Substitutions in a minibinder against an ASCH domain-containing protein

The target, an ASCH domain-containing protein from Hyphomicrobiales (possibly one domain of it): MIYPHLPKLALSIRQPWAWLIVEGYKPIENRDWKPWNPGLKFRGEFAIHCGMQVEESCAISLARGYHPVTNERQVFPVPARYQTGGIVGTGEIVDIVTFHDDDYFVGVYGLVIANAKPVDFIAVKGALGFFDWRKKLEAA

The starting design, an 81-residue minibinder: GEALKRALRAEIRSLIKQMREVKEIMFKLFNQIYAAKARDPDPNAPELVRLEAQHRKAAQEHLKLFRERVAVVAALAEAEA

The predicted pose of the binder on its target:
Amino acid sequence: MIYPHLPKLALSIRQPWAWLIVEGYKPIENRDWKPWNPGLKFRGEFAIHCGMQVEESCAISLARGYHPVTNERQVFPVPARYQTGGIVGTGEIVDIVTFHDDDYFVGVYGLVIANAKPVDFIAVKGALGFFDWRKKLEAA
Amino acid sequence: GEALKRALRAEIRSLIKQMREVKEIMFKLFNQIYAAKARDPDPNAPELVRLEAQHRKAAQEHLKLFRERVAVVAALAEAEA
């Protein structure tokens, strides 16, 4: 098994939202999944993946010193470039909720993330939902 | 122009206010759901089913407002470029 210290399953999260999670600013990932989606039962460690696209509105807000949800003044130590198209960190889904007081909760379901941290970048394509990212490396 | 940028900023403020109002509704419904479950643990109780539907509708409106805000922020950035 390559990268034996990393979790089996990954979840794709667009930049810069993935950066906000990895750096500990954003403890909630939002989904509007159907109530029968098996991802709603997932708990535990996962790899934080991001695709090739950067969400421009979030990137602009962060670069200009505004909170990307509340639009309040807040300066973030944003990187010169966001990493895209691979694994950027790890975290732990500790709960999945339908209400949370955190400003980053804006979806139908909030995936509550603890212990988020960066890892060395691993280029790999994403998939919908939680996915076995090592299988995507073999396909490449 | 300056009139367009001013209108877009006003729309962003309006959307943020609406999101806060909807989130307060969601909070109240969340607490009502908690109380209803304590009174009757039946997951199919009519009161609970109605409250959960109302909560989901409010959550969907909250997400819709956020997505609208995202689009307006992008439009403002384009106007300022």
């Amino acid at each position: 098994m390559i990268y034996p210290h990393l979790p089996k399953l990954a979840l794709s999260i667009r930049q810069p939202w993935a950066w906000l999670i990895v750096e500990g600013y954003k403890p909630i990932e939002n989904r509007d999944w159907k109530p029968w989606n098996p991802g709603l039962k997932f708990r535990g460690e996962f790899a934080i993946h991001c695709g090739m696209q950067v969400e421009e509105s979030c990137a602009i807000s962060l670069a200009r010193g505004y909170h990307p949800v509340t639009n309040e003044r807040q300066v973030f130590p944003v990187p010169a470039r966001y990493q895209t198209g691979g694994i950027v960190g790890t975290g732990e889904i500790v709960d999945i909720v339908t209400f949370h007081d955190d400003d980053y909760f804006v979806g139908v379901y909030g995936l509550v993330i603890a212990n988020a941290k960066p890892v060395d970048f691993i280029a790999v394509k994403g998939a919908l939902g939680f996915f076995d990212w090592r299988k995507k490396l073999e396909a490449a | 122009g300056e009139a367009l940028k001013r209108a877009l900023r006003a729309e962003i403020r309006s959307l943020i206010k609406q999101m806060r109002e909807v989130k307060e509704i969601m909070f109240k419904l969340f607490n009502q759901i908690y109380a209803a479950k304590a009174r009757d643990p039946d997951p199919n109780a009519p009161e609970l089913v109605r409250l959960e539907a109302q909560h989901r509708k409010a959550a969907q409106e909250h997400l819709k407002l956020f997505r609208e805000r995202v689009a307006v922020v992008a439009a403002l950035a384009e106007a300022e470029a």

Two binder helices lie against a site made largely of loops. One stretch of the target, from Thr98 to Val108, mixes hydrophobic side chains with a run of aspartates. The site also takes in the target's Trp17 and Asp32, a loop around Val69, and a helix bearing Ser57, Ile60 and Arg64.

All structures and binding effects here are computed, not measured. Each trial makes one or more substitutions in the incumbent, the best binder so far, and compares the variant with it.

Trial 1. His55Asp+Gln60Glu+Val70Lys alters the second helix. His55 rests on target Thr98 and hydrogen-bonds to its backbone, while Gln60 only grazes target Val108, and Val70 grazes target Glu55 and Ser57. The predicted effect is to weaken binding greatly. No reliable bound arrangement emerges, and with three charges introduced together, the loss cannot be assigned to any one.

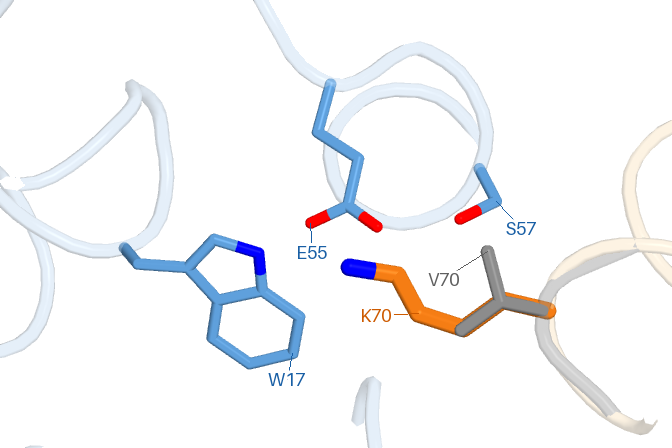
Val70Lys laid onto the earlier design's pose, with the old side chain gray, the new one orange, and target Trp17, Glu55 and Ser57 blue. Each close-up shows one of several predicted models, with close polar atoms joined by dashes; the discussion ignores those that don't recur across predictions.

Trial 2. Phe27Ile replaces a first-helix ring that lies against target Phe99. In predicted binding, the advantage goes to the incumbent. Ile27 still meets Phe99 and binder Val70 gains contact with target Ser57, but binder Met26 leaves target Phe105 and binder His55 loses its hydrogen bond. A side chain branched so near the backbone may shift how the helices sit.

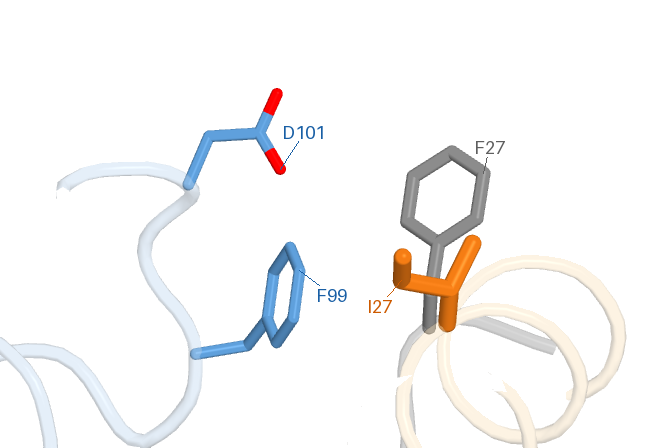
Phe27Ile beside target Phe99 and Asp101.

Trial 3. Leu63Phe+Arg67Met+Val73Leu changes a leucine touching target Asp32 and Gly107, an arginine salt-bridged to that same Asp32, and a valine against target Ser57. Grafting these onto the incumbent loosens its modelled grip. Phe63 lies on target Val106 and Gly107, Leu73 keeps Ser57, and Met67 finds no lasting partner. Losing both contacts with Asp32 may contribute, though no substitution is tested separately here.

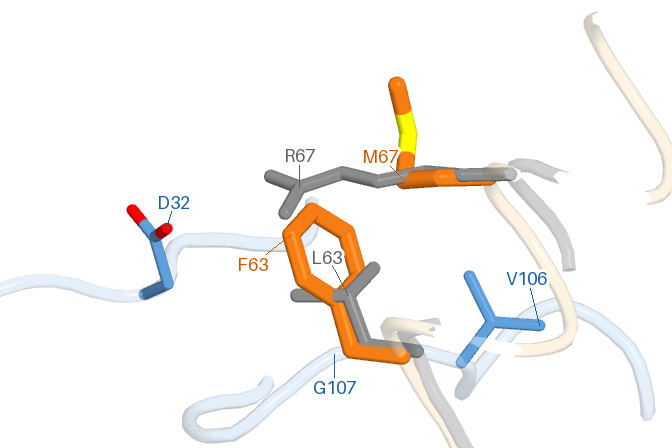
Leu63Phe+Arg67Met with target Asp32, Val106 and Gly107.

Trial 4. Arg67Lys shortens the side chain bridging to target Asp32 while keeping its charge. This leaves predicted binding about as it is, and the incumbent stays. Lys67 makes no persistent contact, and binder Val73 parts from target Ser57, which suggests that neither the salt bridge nor that packing is essential.

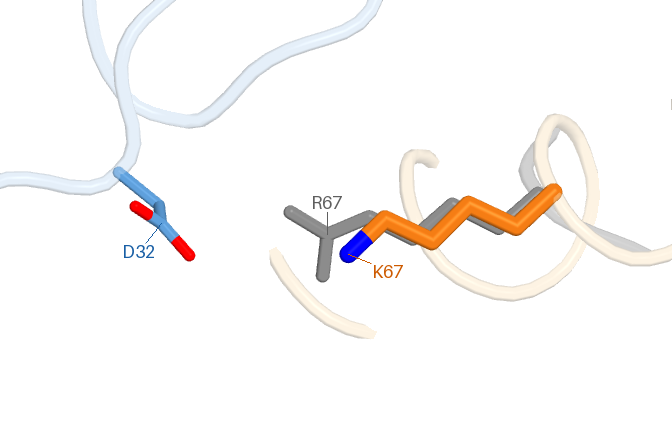
Arg67Lys near target Asp32.

Trial 5. His55Asp, now alone, replaces the histidine that touches target Thr98 and bonds to its backbone. The computed binding comparison favors the incumbent by a wide margin, and the variant cannot be placed with confidence. Aspartate is shorter and normally cannot donate a side-chain hydrogen bond, so it probably fills neither role. This substitution could by itself account for the result of trial 1.

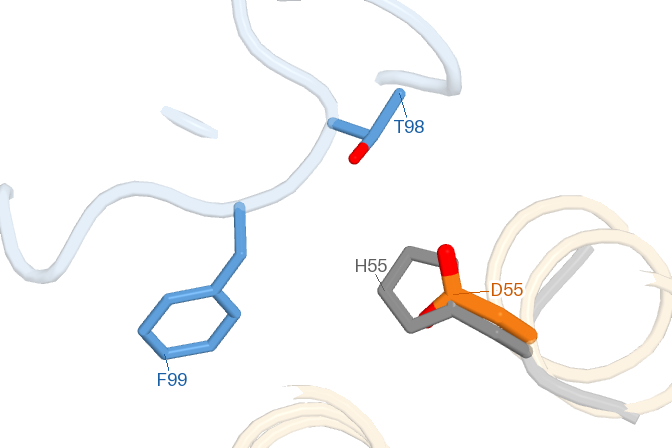
His55Asp laid onto the earlier design's pose, with target Thr98 and Phe99.

Trial 6. Phe27Tyr adds a hydroxyl to the ring resting on target Phe99. The modelled grip is essentially unchanged, and the substitution is not kept. Tyr27 makes the same contact, its hydroxyl apparently tolerated but unused.

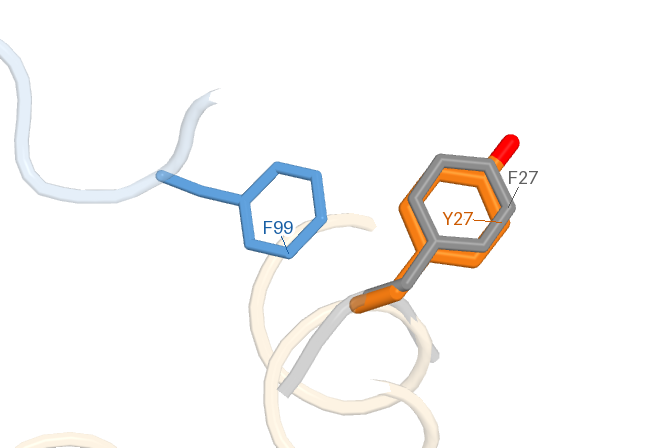
Phe27Tyr beside target Phe99.

Trial 7. Phe66Tyr makes the same chemical change to a second-helix ring nestled among target Trp17, Val69 and Val106. Its predicted effect is a severe weakening of binding. Tyr66 hydrogen-bonds to target Glu55 and keeps Val106, but loses Trp17 and Val69. Satisfying the hydroxyl seems to draw the ring from its hydrophobic seat, showing how a new hydrogen bond can cost more than it earns.

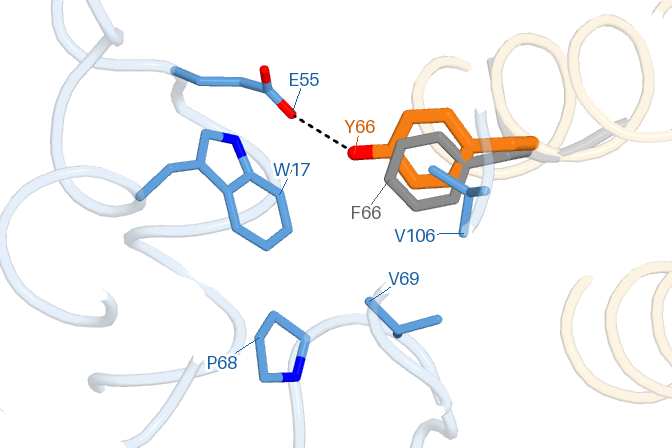
Phe66Tyr among target Trp17, Glu55, Pro68, Val69 and Val106.

Trial 8. Lys23Trp+Leu63Phe+Arg67Asn spans both helices. Lys23 lies along target Phe99 and Asp101 and bonds to the backbone of target His100, Asp101 and Asp102; Leu63 touches target Asp32 and Gly107, and Arg67 pairs with Asp32. The incumbent holds a large advantage in predicted binding, and the variant has no dependable pose. Tryptophan cannot reproduce lysine's several hydrogen bonds, a plausible cause that this combination does not isolate.

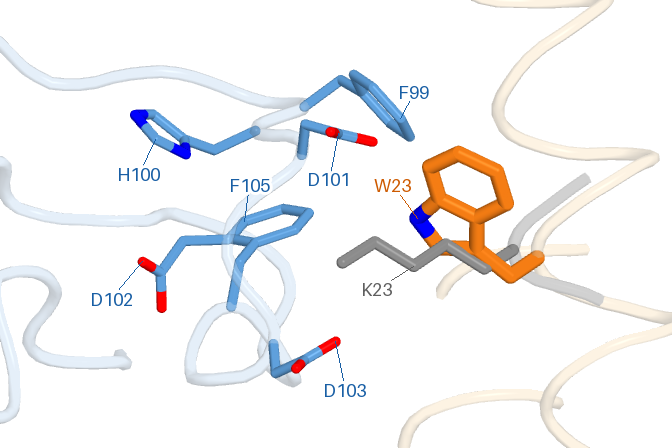
Lys23Trp laid onto the earlier design's pose, with target Phe99, His100, Asp101, Asp102, Asp103 and Phe105.

Trial 9. Phe27Met exchanges the ring against target Phe99 for a flexible, unbranched chain. Grafting it on improves the predicted grip, and the variant becomes the incumbent. Met27 has the same partner, so the contacts alone do not explain the gain. Methionine may mould itself to Phe99 more easily than a rigid ring or branched isoleucine does.

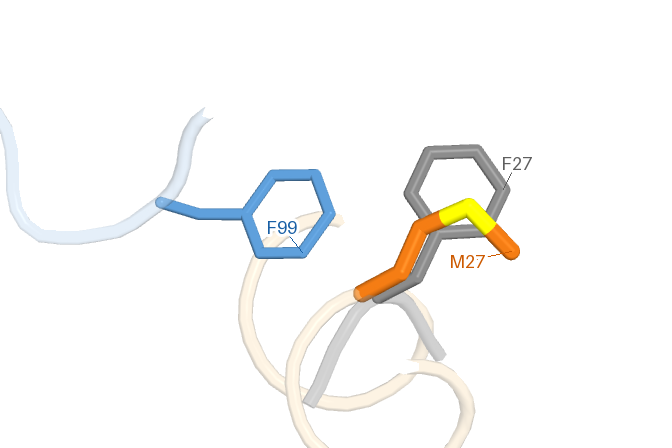
Phe27Met beside target Phe99.

Trial 10. Phe30His puts a smaller, polar ring one turn along the first helix, where Phe30 also leans on target Phe99. Computed binding stays about level, so Phe30 is retained. His30 preserves the contact, and binder His62 gains a hydrogen bond to the backbone of target Val106 with no evident benefit. Position 30 appears not to need a strongly hydrophobic residue.

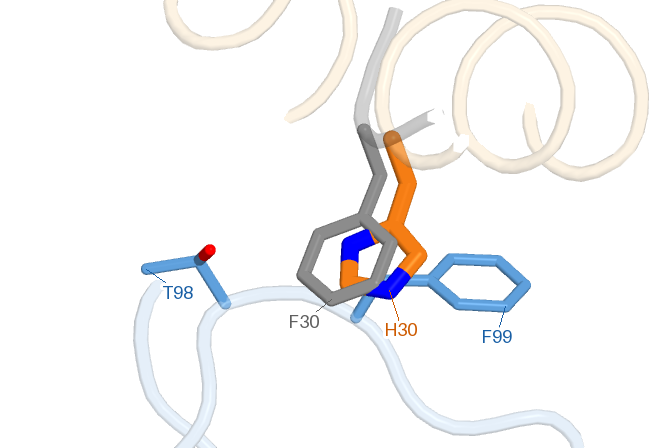
Phe30His with target Thr98 and Phe99.

Trial 11. Ala77Gln lengthens a small residue that touches target Ile60 near the end of the second helix. The advantage in predicted binding goes to the variant, which becomes the incumbent. Gln77 keeps Ile60, lies against target Ser57, and hydrogen-bonds to the Ser57 backbone and to target Ser61. These additions seem to outweigh two lost contacts, binder Ile16 with target Asn71 and binder Val73 with Ser57.

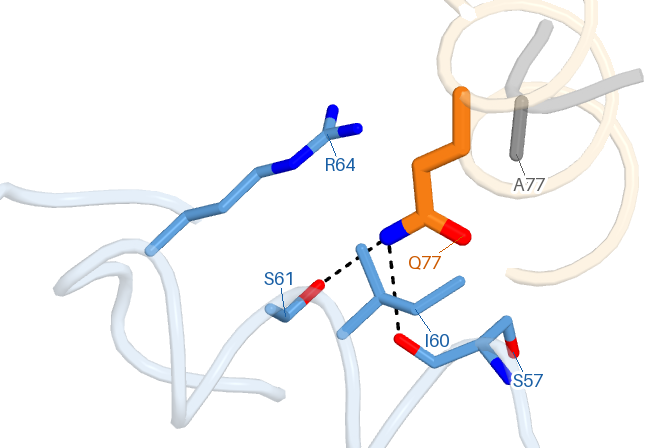
Ala77Gln with target Ser57, Ile60, Ser61 and Arg64.

Trial 12. Arg69Trp replaces a second-helix arginine that rests on target Val69 and bonds to its backbone. The modelled grip loosens sharply. Trp69 spreads over target Pro68, Val69 and Asn71 but makes no such bond, and the backbone bonds made by binder Lys23 and His62 change too. Broader packing apparently cannot replace a flexible, positively charged hydrogen-bond donor at this loop.

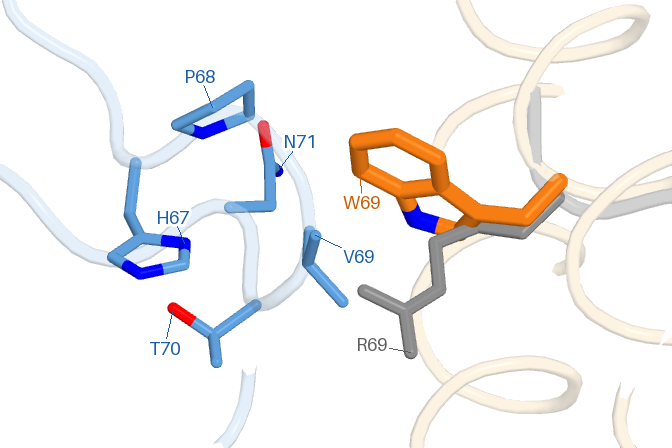
Arg69Trp beside target His67, Pro68, Val69, Thr70 and Asn71.

Trial 13. Gln77Asn removes one methylene from the side chain that engages target Ser57, Ile60 and Ser61. This is predicted to weaken binding, so Gln77 stays. Asn77 touches only Ile60. The amide is the same, but it probably needs glutamine's length to reach the two serines.

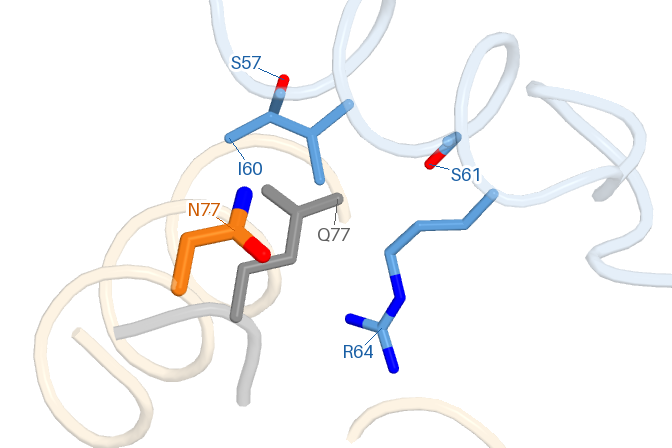
Gln77Asn with target Ser57, Ile60, Ser61 and Arg64.

Trial 14. Ile16Asn changes a first-helix residue that only brushes target Thr70 and Asn71. Predicted binding strongly favors the incumbent. Asn16 still skims Thr70, and so small a change in contacts does not explain the loss. Isoleucine may support the binder's own helical structure, a job for which asparagine is poorly suited.

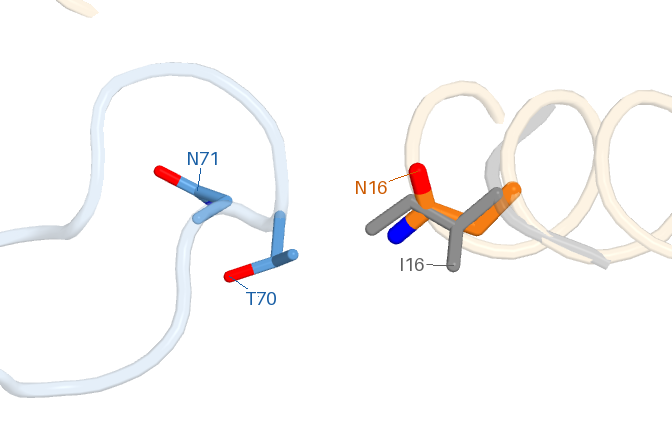
Ile16Asn near target Thr70 and Asn71.

Trial 15. Arg69Met puts an uncharged chain in place of the arginine that touches target Val69 and bonds to its backbone. Grafting it on greatly loosens the predicted grip, leaving no trustworthy pose. Methionine is slender and flexible, so together with trial 12 this points to the missing charged donor, more than to bulk, as the likely problem.

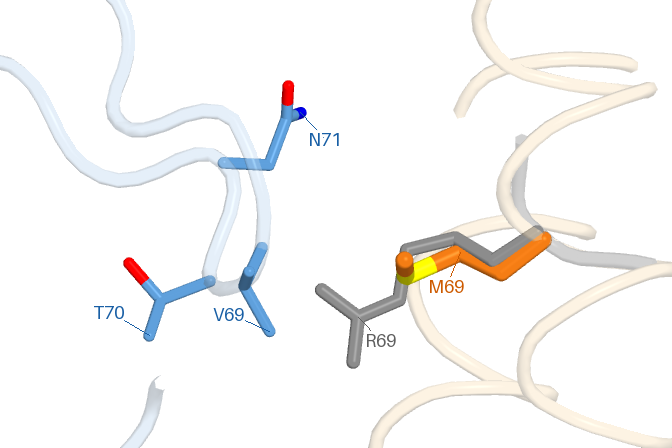
Arg69Met laid onto the earlier design's pose, with target Val69, Thr70 and Asn71.

Trial 16. Lys23Thr replaces the lysine that runs along target Phe99 and bonds to the target backbone from His100 to Asp102. The computed effect is much weaker binding, with no well-defined complex. Threonine presumably lacks both the reach to meet that backbone and the positive charge to complement the acidic loop.

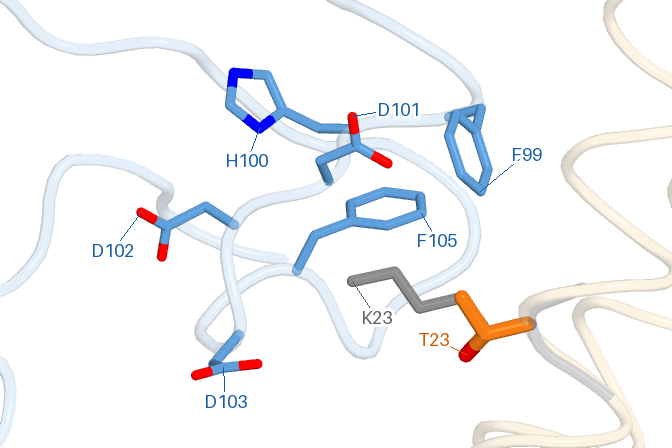
Lys23Thr laid onto the earlier design's pose, with target Phe99, His100, Asp101, Asp102, Asp103 and Phe105.

Trial 17. Met27Arg+Arg56Leu+Arg69Lys alters the methionine on target Phe99, an arginine lightly touching target Asp32, Trp33, Pro35, Val108 and Tyr109, and the arginine bonded to target Val69. Predicted binding favors the variant, and all three substitutions carry forward. Arg27 keeps Phe99 and adds a salt bridge to target Asp101, while Leu56 settles on Val108. Lys69 keeps both interactions with Val69 and adds hydrogen bonds to the target's Pro68 backbone and Asn71, against which binder Ile16 packs again. Each new residue plausibly suits its surroundings, but their shares of the gain are unknown.

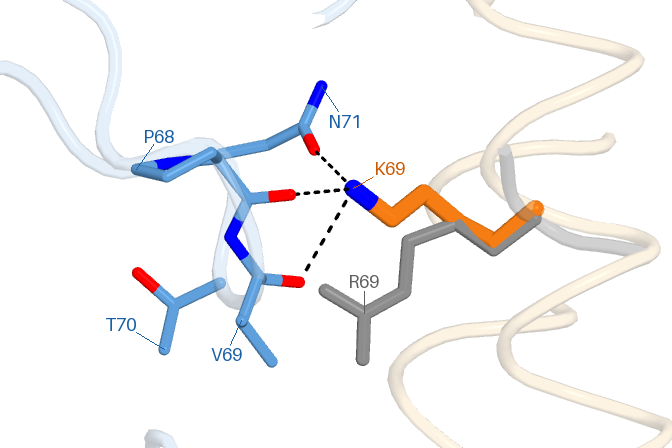
Arg69Lys with target Pro68, Val69, Thr70 and Asn71.

Trial 18. Phe30Asn+Gln60Glu+His62Lys changes residues that respectively lean on target Phe99, graze target Val108 and lie against target Val106. The modelled grip is about the same, and the incumbent stands. Asn30 and Glu60 keep those contacts, while Lys62 trades Val106 for a bond to the backbone of target Phe105, which binder Met26 leaves. Binder Lys23 exchanges its backbone bonds to target His100 and Asp102 for salt bridges to target Asp101 and Asp103. Gains and losses may simply cancel.

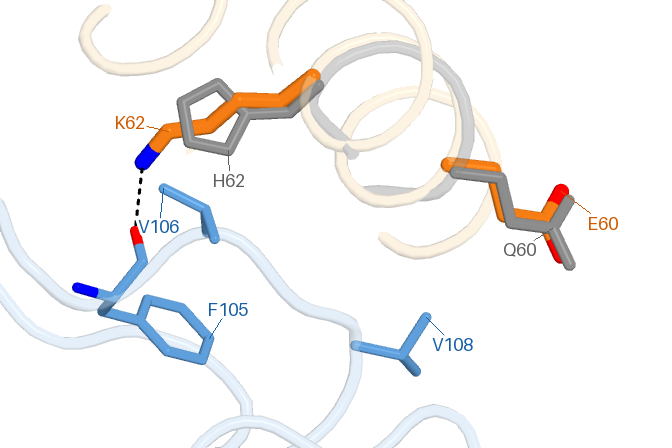
Gln60Glu+His62Lys with target Phe105, Val106 and Val108.

Trial 19. Phe30Tyr adds a hydroxyl to the ring beside target Phe99. This leaves predicted binding much as it is, and Phe30 stays. Tyr30 maintains the contact, as histidine and asparagine do, which again suggests a permissive position.

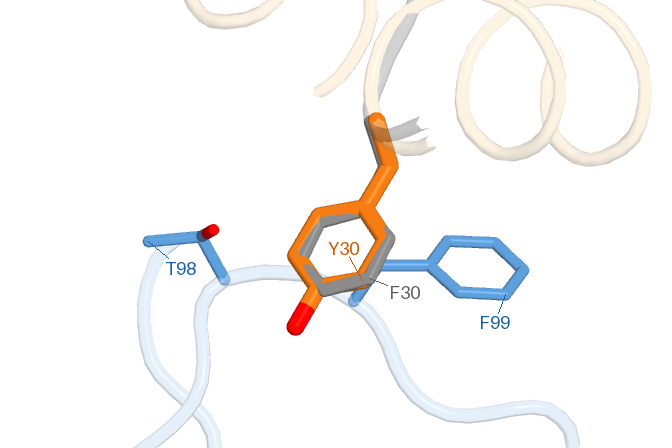
Phe30Tyr with target Thr98 and Phe99.

The best design overall is the variant from trial 17. It differs from the start by Phe27Arg+Arg56Leu+Arg69Lys+Ala77Gln, has a confidently modelled interface, and is predicted to bind far better than the starting design.

Its sequence: GEALKRALRAEIRSLIKQMREVKEIMRKLFNQIYAAKARDPDPNAPELVRLEAQHLKAAQEHLKLFREKVAVVAALQEAEA

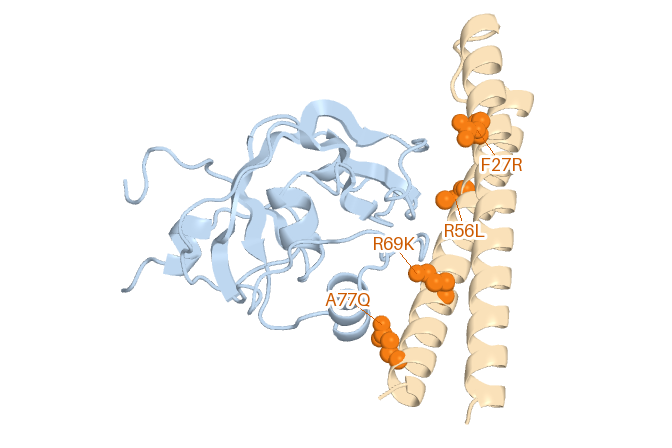
The whole final complex, with the target pale blue, the binder pale orange and the side chains that differ from the start as orange spheres.

Against this target, the predictions favor a binder whose side chains reach the exposed backbone of the loops. On the binder, that means lysine at 23 for the target's acidic His100 to Asp102 segment, histidine at 55 for target Thr98, and lysine or arginine at 69 for the loop around target Val69. Glutamine at 77 extends the hydrogen bonding to the target's helix, where alanine and asparagine seem too short.

They also favor close hydrophobic packing, notably binder Phe66 among target Trp17, Val69 and Val106. Binder position 27 appears to suit a long, unbranched chain over target Phe99: methionine helps alone, while arginine, which also reaches target Asp101, is supported only in combination with binder Leu56 and Lys69. Binder position 30 tolerates several side chains, and the salt bridge from 67 looks dispensable.

The predictions argue against aspartate at 55, threonine at 23, tryptophan or methionine at 69, tyrosine at 66 and isoleucine at 27. They also favor isoleucine over asparagine at 16, so a binder residue that makes little contact with the target should not be assumed free to change.